Mutating a nanobody against a Paracoccus response regulator

The target is a response regulator from Paracoccus, possibly a single domain of it: MMYRIMIVEDEYWTAMHLANEARDRRAIVLGPISSIEKAVKFLEGPEPPDVAILDIQLRFDEVFPLADMMREARIPFIFATGYEPEDLPERFSDVPHFVKPFMGGECIEAVLDLAAAKRAAE

The starting nanobody, numbered sequentially rather than by an antibody scheme: QVQLVESGGGLVQAGGSLRLSCAASGRTLSVYAMAWFRQAPGKEREFVAAVKWNGKTDYADSVKGRFTISRDNAKNTVFLQMNSLKPEDTAVYYCAAKLNGLRPDWDDGADYWGQGTQVTVSS

This is the structural model for those sequences.
């Protein structure tokens, strides 16, 4: 079973690493995407992601509205971060996060576990 | 599929203690937030305690300082330590799980429920 992972990350090496780890585990990678606008197009498209990895440290200050949209679409996600997030809105306190530099394989396995659990509950 | 099995309930005198366990099957607890709820006869089910993916906990006001929720992800088990029990704590206690990240509160319920374990606190 192939899962569709959307990766929203604007740092090239991190994005490439996550994408490679996902492909090694036979997931379909949507992205990597550095634009919130393009991420929204995937969500509104005919083949939305099963799960996403969202970089909190995007330079656009728009990642949290995207996270809200994903929650409304019932698409699970995790956050990636360079540090412990001091300003993470409380409404996302239930969302797992990984601190950079993280082990990309562990991050991808965690997000695939989340996707699998979501599918099993449906 | 996740199945939740509660244990540790029973009859206890007021002021006593009990420790409830909730064993989860299937996928690991790392993808679920876990909670305890209780339902007394003739009353609606009420929130007791929750533990998040990062170990942070939340408690109903009526149990703060007396009850402690904890989790052991390696054993796929959640615990509720109940101290200083009162007759008002008499209820069926349910373990509950919901997928991380989709719903920050428990108002809409949970994805999975256990069958419950009876706790009876006598005067």

All structures and outcomes here are computed predictions, untested by experiment.

1. Problem: What do L99I and Y112N, both in the nanobody's CDR3, do to the starting design? Solution: They are predicted to strengthen binding, and this mutant becomes the running best. L99 rests against target helix residues L114, A117 and K118; the equally hydrophobic I99 keeps A117 and K118. N112 gives up the tyrosine's contact with target A121, while binder L102 gains target I75. The loop may settle better, but neither mutation can be credited alone.

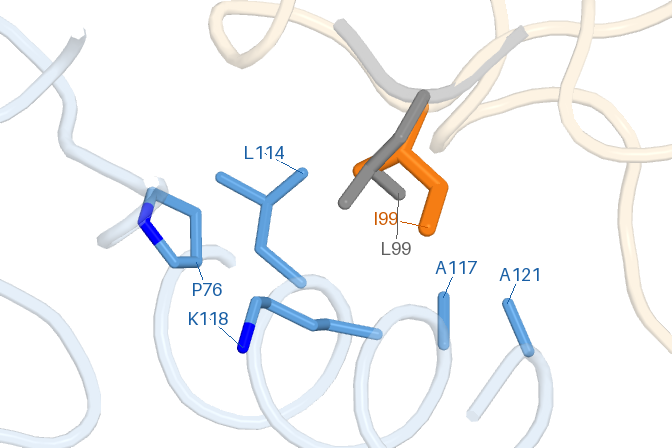
L99I beside target L114, A117 and K118, with the old side chain gray, the new one orange and target residues blue. Each close-up shows one of several predicted models, with close polar atoms joined by dashes; the text counts only contacts that most of the models share.

2. Problem: How does R27Y in CDR1 compare with the running best? Solution: Computed binding is about level, so the mutation is not kept. The arginine lies against target A116 and A117, the tyrosine against A116 and A120, and binder D111 gains a salt bridge to target R74. This alanine patch seems to accept either side chain.

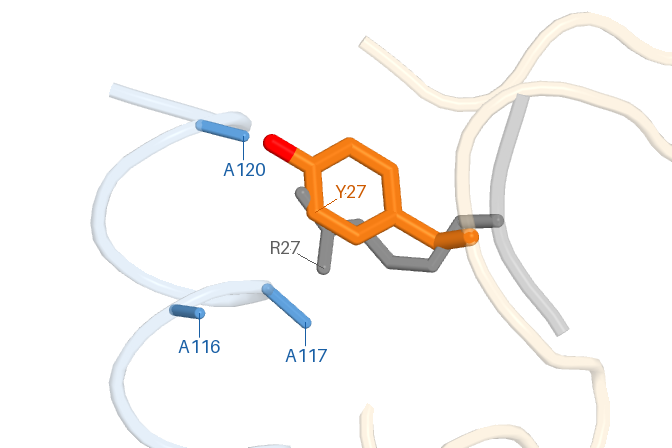
R27Y near target A116, A117 and A120.

3. Problem: What follows from R27K in CDR1 with G101N in CDR3? Solution: Computed binding goes down sharply, and both are dropped. In the running best, the G101 backbone hydrogen-bonds to target R71 and D94; the mutant cannot be placed reliably. An added side chain may obstruct that close approach, although R27K could also contribute.

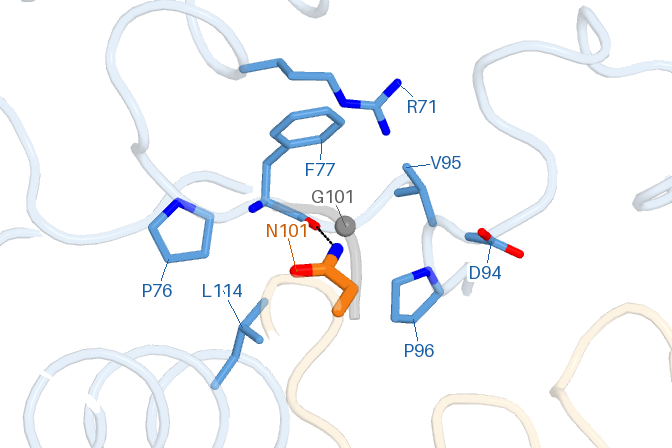
G101N among target R71, P76, D94 and V95.

4. Problem: How does the CDR3 pair G101T and P104I fare? Solution: It underperforms badly in silico and is discarded. G101 and P104 both meet target R71 beforehand, and the mutant's position is uncertain. Glycine permits unusual backbone angles and proline restricts them, so two branched replacements may reshape the loop.

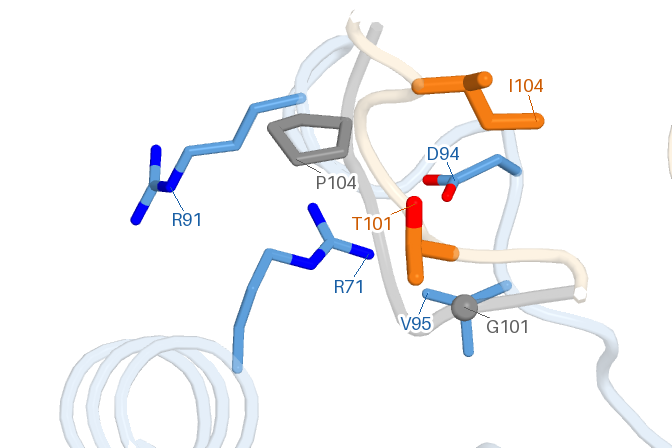
G101T and P104I laid onto the earlier pose, with target R71, R91 and D94.

5. Problem: What about V31N in CDR1 with K52Q in CDR2? Solution: The pair is predicted to weaken binding greatly and is not kept. V31 sits against target D113, L114 and A117, while K52 forms a salt bridge with target E90 and a hydrogen bond with S93. No dependable complex emerges, perhaps because position 31 turns polar, position 52 loses its charge, or both.

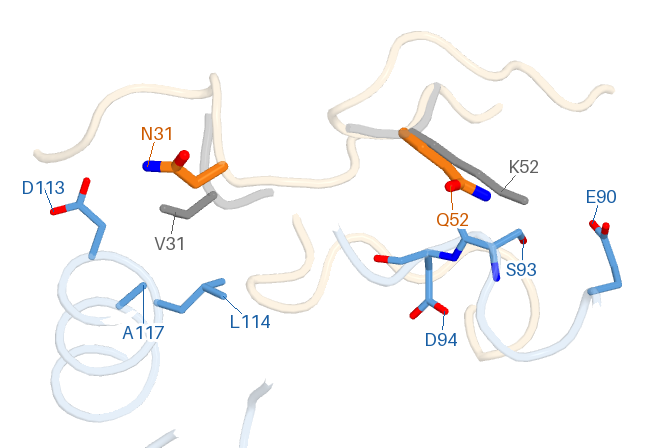
V31N and K52Q overlaid on the earlier pose, with target E90, S93, D113 and L114.

6. Problem: What does V31Y in CDR1 do alone? Solution: Computed binding falls steeply, so valine stays. Its fit against the target helix at D113, L114 and A117 gives way to an uncertain placement of the nanobody. The aromatic ring is probably too large for this spot.

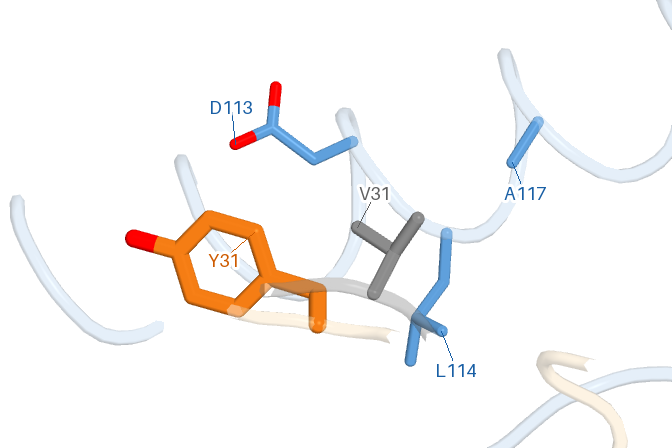
V31Y laid onto the earlier pose, beside target D113, L114 and A117.

7. Problem: How do P104L and D111Q in CDR3 affect the design? Solution: The mutant heavily underperforms in silico and is set aside. Before the change, P104 leans on target R71 and D111 only grazes target R74; afterward, no binding arrangement is trustworthy. Losing either proline's rigidity or a negative charge near the arginine could be responsible.

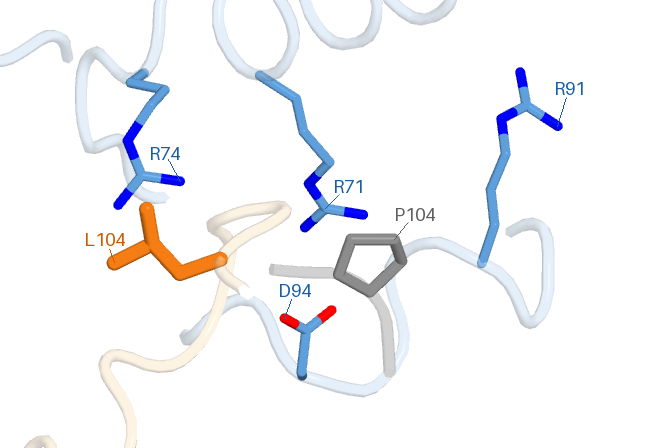
P104L superimposed on the earlier pose, with target R71, R74, R91 and D94.

8. Problem: What is the effect of K56H in CDR2? Solution: Predicted binding is essentially unchanged, and the running best stands. Neither lysine nor histidine makes lasting contact with the target, which probably explains the indifference.

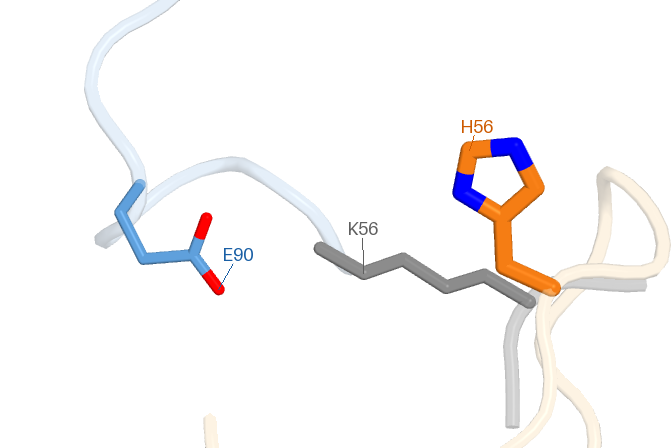
K56H with target E90.

9. Problem: What happens with N100R and L102A in CDR3? Solution: A large drop in computed binding rules the pair out. N100 touches target P96, and L102 nestles against target R74, I75, P76 and K118; the mutant has no reliable position. Alanine removes much of leucine's nonpolar surface and arginine may crowd its neighbors, but the effects cannot be separated.

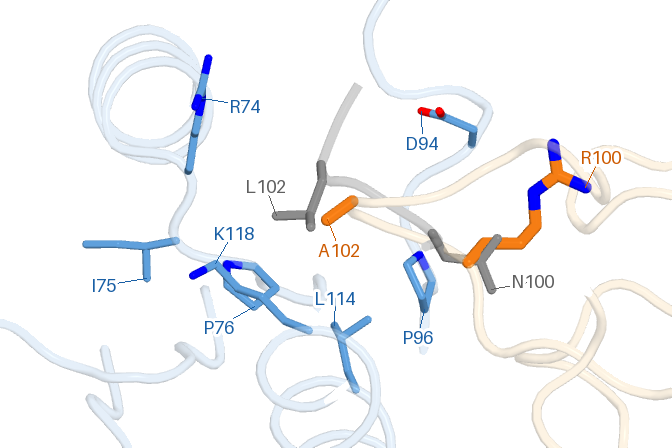
N100R and L102A amid target R74, I75, P76, P96 and K118.

10. Problem: How does Y32N in CDR1 fare alongside L102M in CDR3? Solution: Together they are predicted to weaken binding severely, and neither is retained. Y32 only brushes target A117, whereas L102 lies against the target's R74 to P76 loop and K118. The new contacts are uncertain. Flexible methionine may fit less well than branched leucine, or the tyrosine may support the nanobody's own loops.

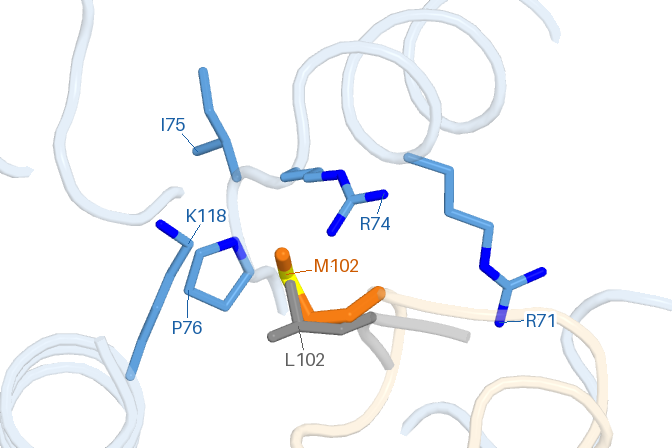
L102M beside target R74, I75, P76 and K118.

11. Problem: What does R103G in CDR3 do? Solution: This mutant outperforms the running best in silico and replaces it. R103 holds a positive charge close to target R74. Glycine removes that charge, and the backbones of G103 and L102 now hydrogen-bond to target D94, while binder P104 shifts from target R71 to R91 and D94. Less repulsion and a more pliable backbone plausibly let the loop close around the aspartate.

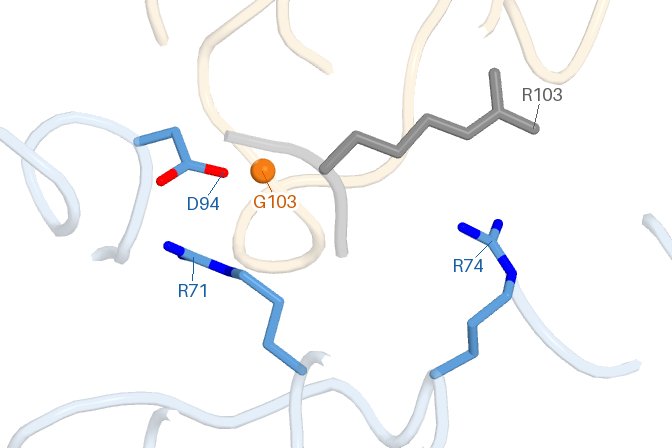
R103G near target R71, R74 and D94.

12. Problem: How does the new running best respond to R27Y in CDR1 plus N100A in CDR3? Solution: Computed binding goes far down, and both are left behind. Y27 trades target A117 for A120, and A100 still touches target P96. Elsewhere, binder V31 loses target A117, and binder K52 loses its salt bridge to E90 and its packing on S93. Since R27Y is neutral in mutant 2, suspicion falls on N100A.

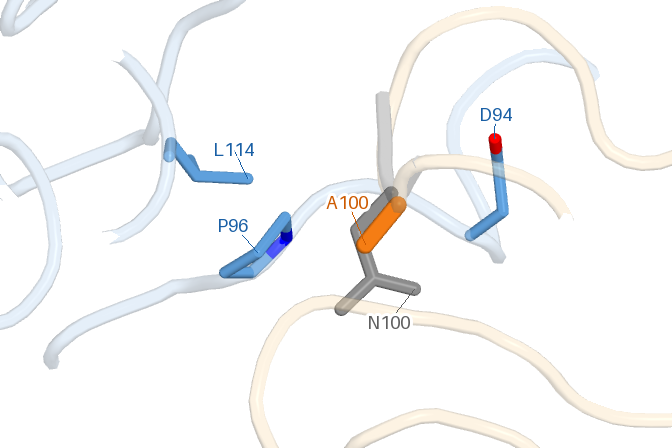
N100A with target D94, P96 and L114.

13. Problem: What comes of combining R27Y and V31Y in CDR1? Solution: The combination underperforms by a wide margin in silico and is rejected. R27 and V31 both rest on the target helix around A117, but with tyrosines there the complex is poorly defined. Bulk at position 31 is the likelier cause, given mutant 6.

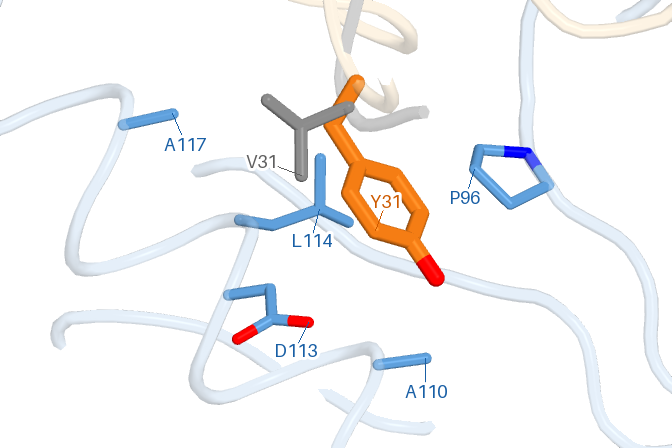
V31Y among target P96, D113, L114 and A117.

14. Problem: What about V31L in CDR1 with G101N in CDR3? Solution: Binding is predicted to weaken greatly, so neither carries forward. V31's packing on the target helix and G101's hydrogen bonds to target R71 and D94 give way to an unreliable placement. G101N also appears in mutant 3, so this result cannot show whether leucine alone is tolerated at 31.

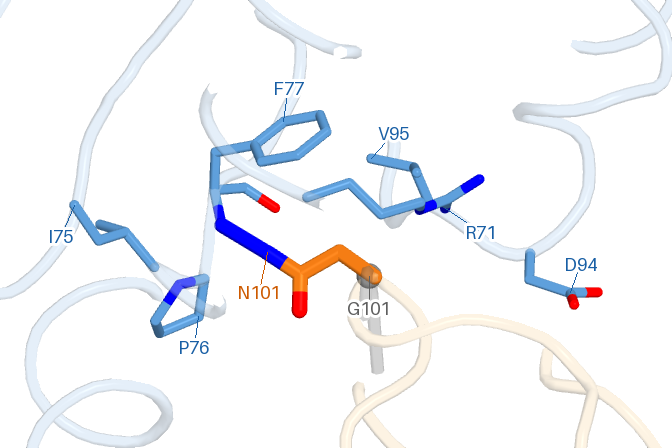
G101N near target R71, I75, P76 and D94.

15. Problem: How does V31Y fare alone, now that the binder carries G103? Solution: Computed binding again plunges, and valine remains. The contacts with target D113, L114 and A117 have no dependable counterpart in the mutant. The altered CDR3 apparently makes no extra room for a ring here.

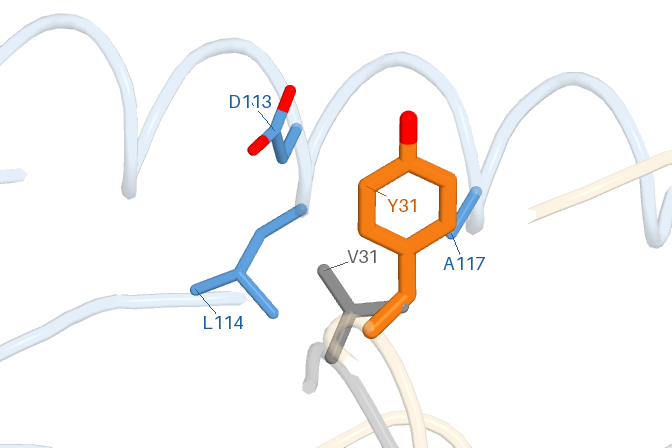
V31Y beside target D113, L114 and A117.

16. Problem: What does N100A in CDR3 do by itself? Solution: It strongly underperforms in silico and is not adopted. Alanine touches target P96 as asparagine does, so the local contact does not explain the loss. Farther away, binder V31 leaves target A117, K52 loses its salt bridge to target E90, and W53 loses its hydrogen bond to the target S93 backbone. Asparagine may help hold the binding loops in register.

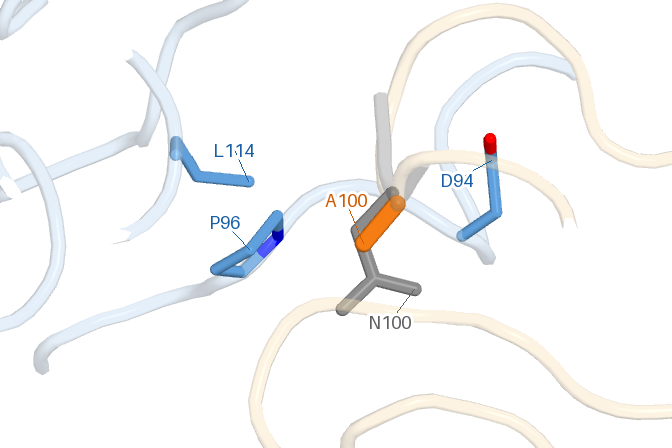
N100A next to target D94, P96 and L114.

The best design overall is mutant 11, carrying L99I, R103G and Y112N. It far outperforms the starting nanobody in silico, although its interface is predicted with only moderate confidence.

Its sequence: QVQLVESGGGLVQAGGSLRLSCAASGRTLSVYAMAWFRQAPGKEREFVAAVKWNGKTDYADSVKGRFTISRDNAKNTVFLQMNSLKPEDTAVYYCAAKINGLGPDWDDGADNWGQGTQVTVSS

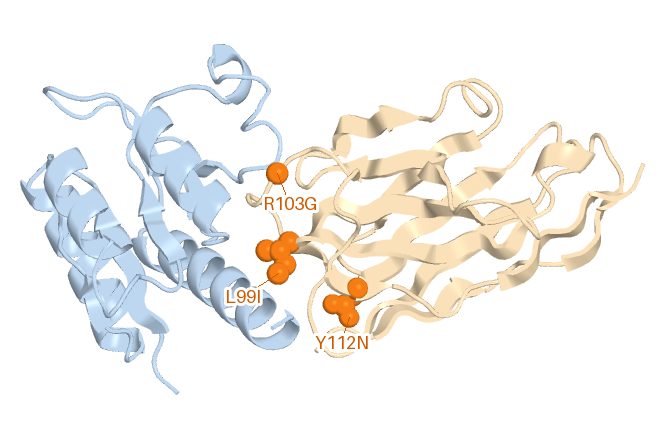
The final complex, with the target pale blue, the binder pale orange and side chains that differ from the start as orange spheres.

Against this target, the predictions favor a CDR3 that brings its backbone close to target D94. Binder residues 101 to 103 hydrogen-bond to that aspartate, with glycine preferred at 103 and apparently at 101. Between them, L102 supplies hydrophobic packing against target R74, P76 and K118. P104 rests on target R91 and D94, and acidic D111 pairs with target R74. The case for G101, L102, P104 and D111 is less direct, because each is changed only alongside another residue. Asparagine at 100 is clearly favored over alanine, despite its modest contact with target P96.

Along the target helix from D113 to K118, the predictions favor compact aliphatic side chains, as in binder V31 and I99. In CDR2, positive K52 meets target E90 and S93, and aromatic W53, never mutated here, covers target D94 to H97. Binder positions 27 and 56 tolerate tyrosine and histidine, respectively. The changes to avoid are a bulky ring at 31, alanine at 100, arginine at 103 beside target R74 and, probably, an added side chain at 101.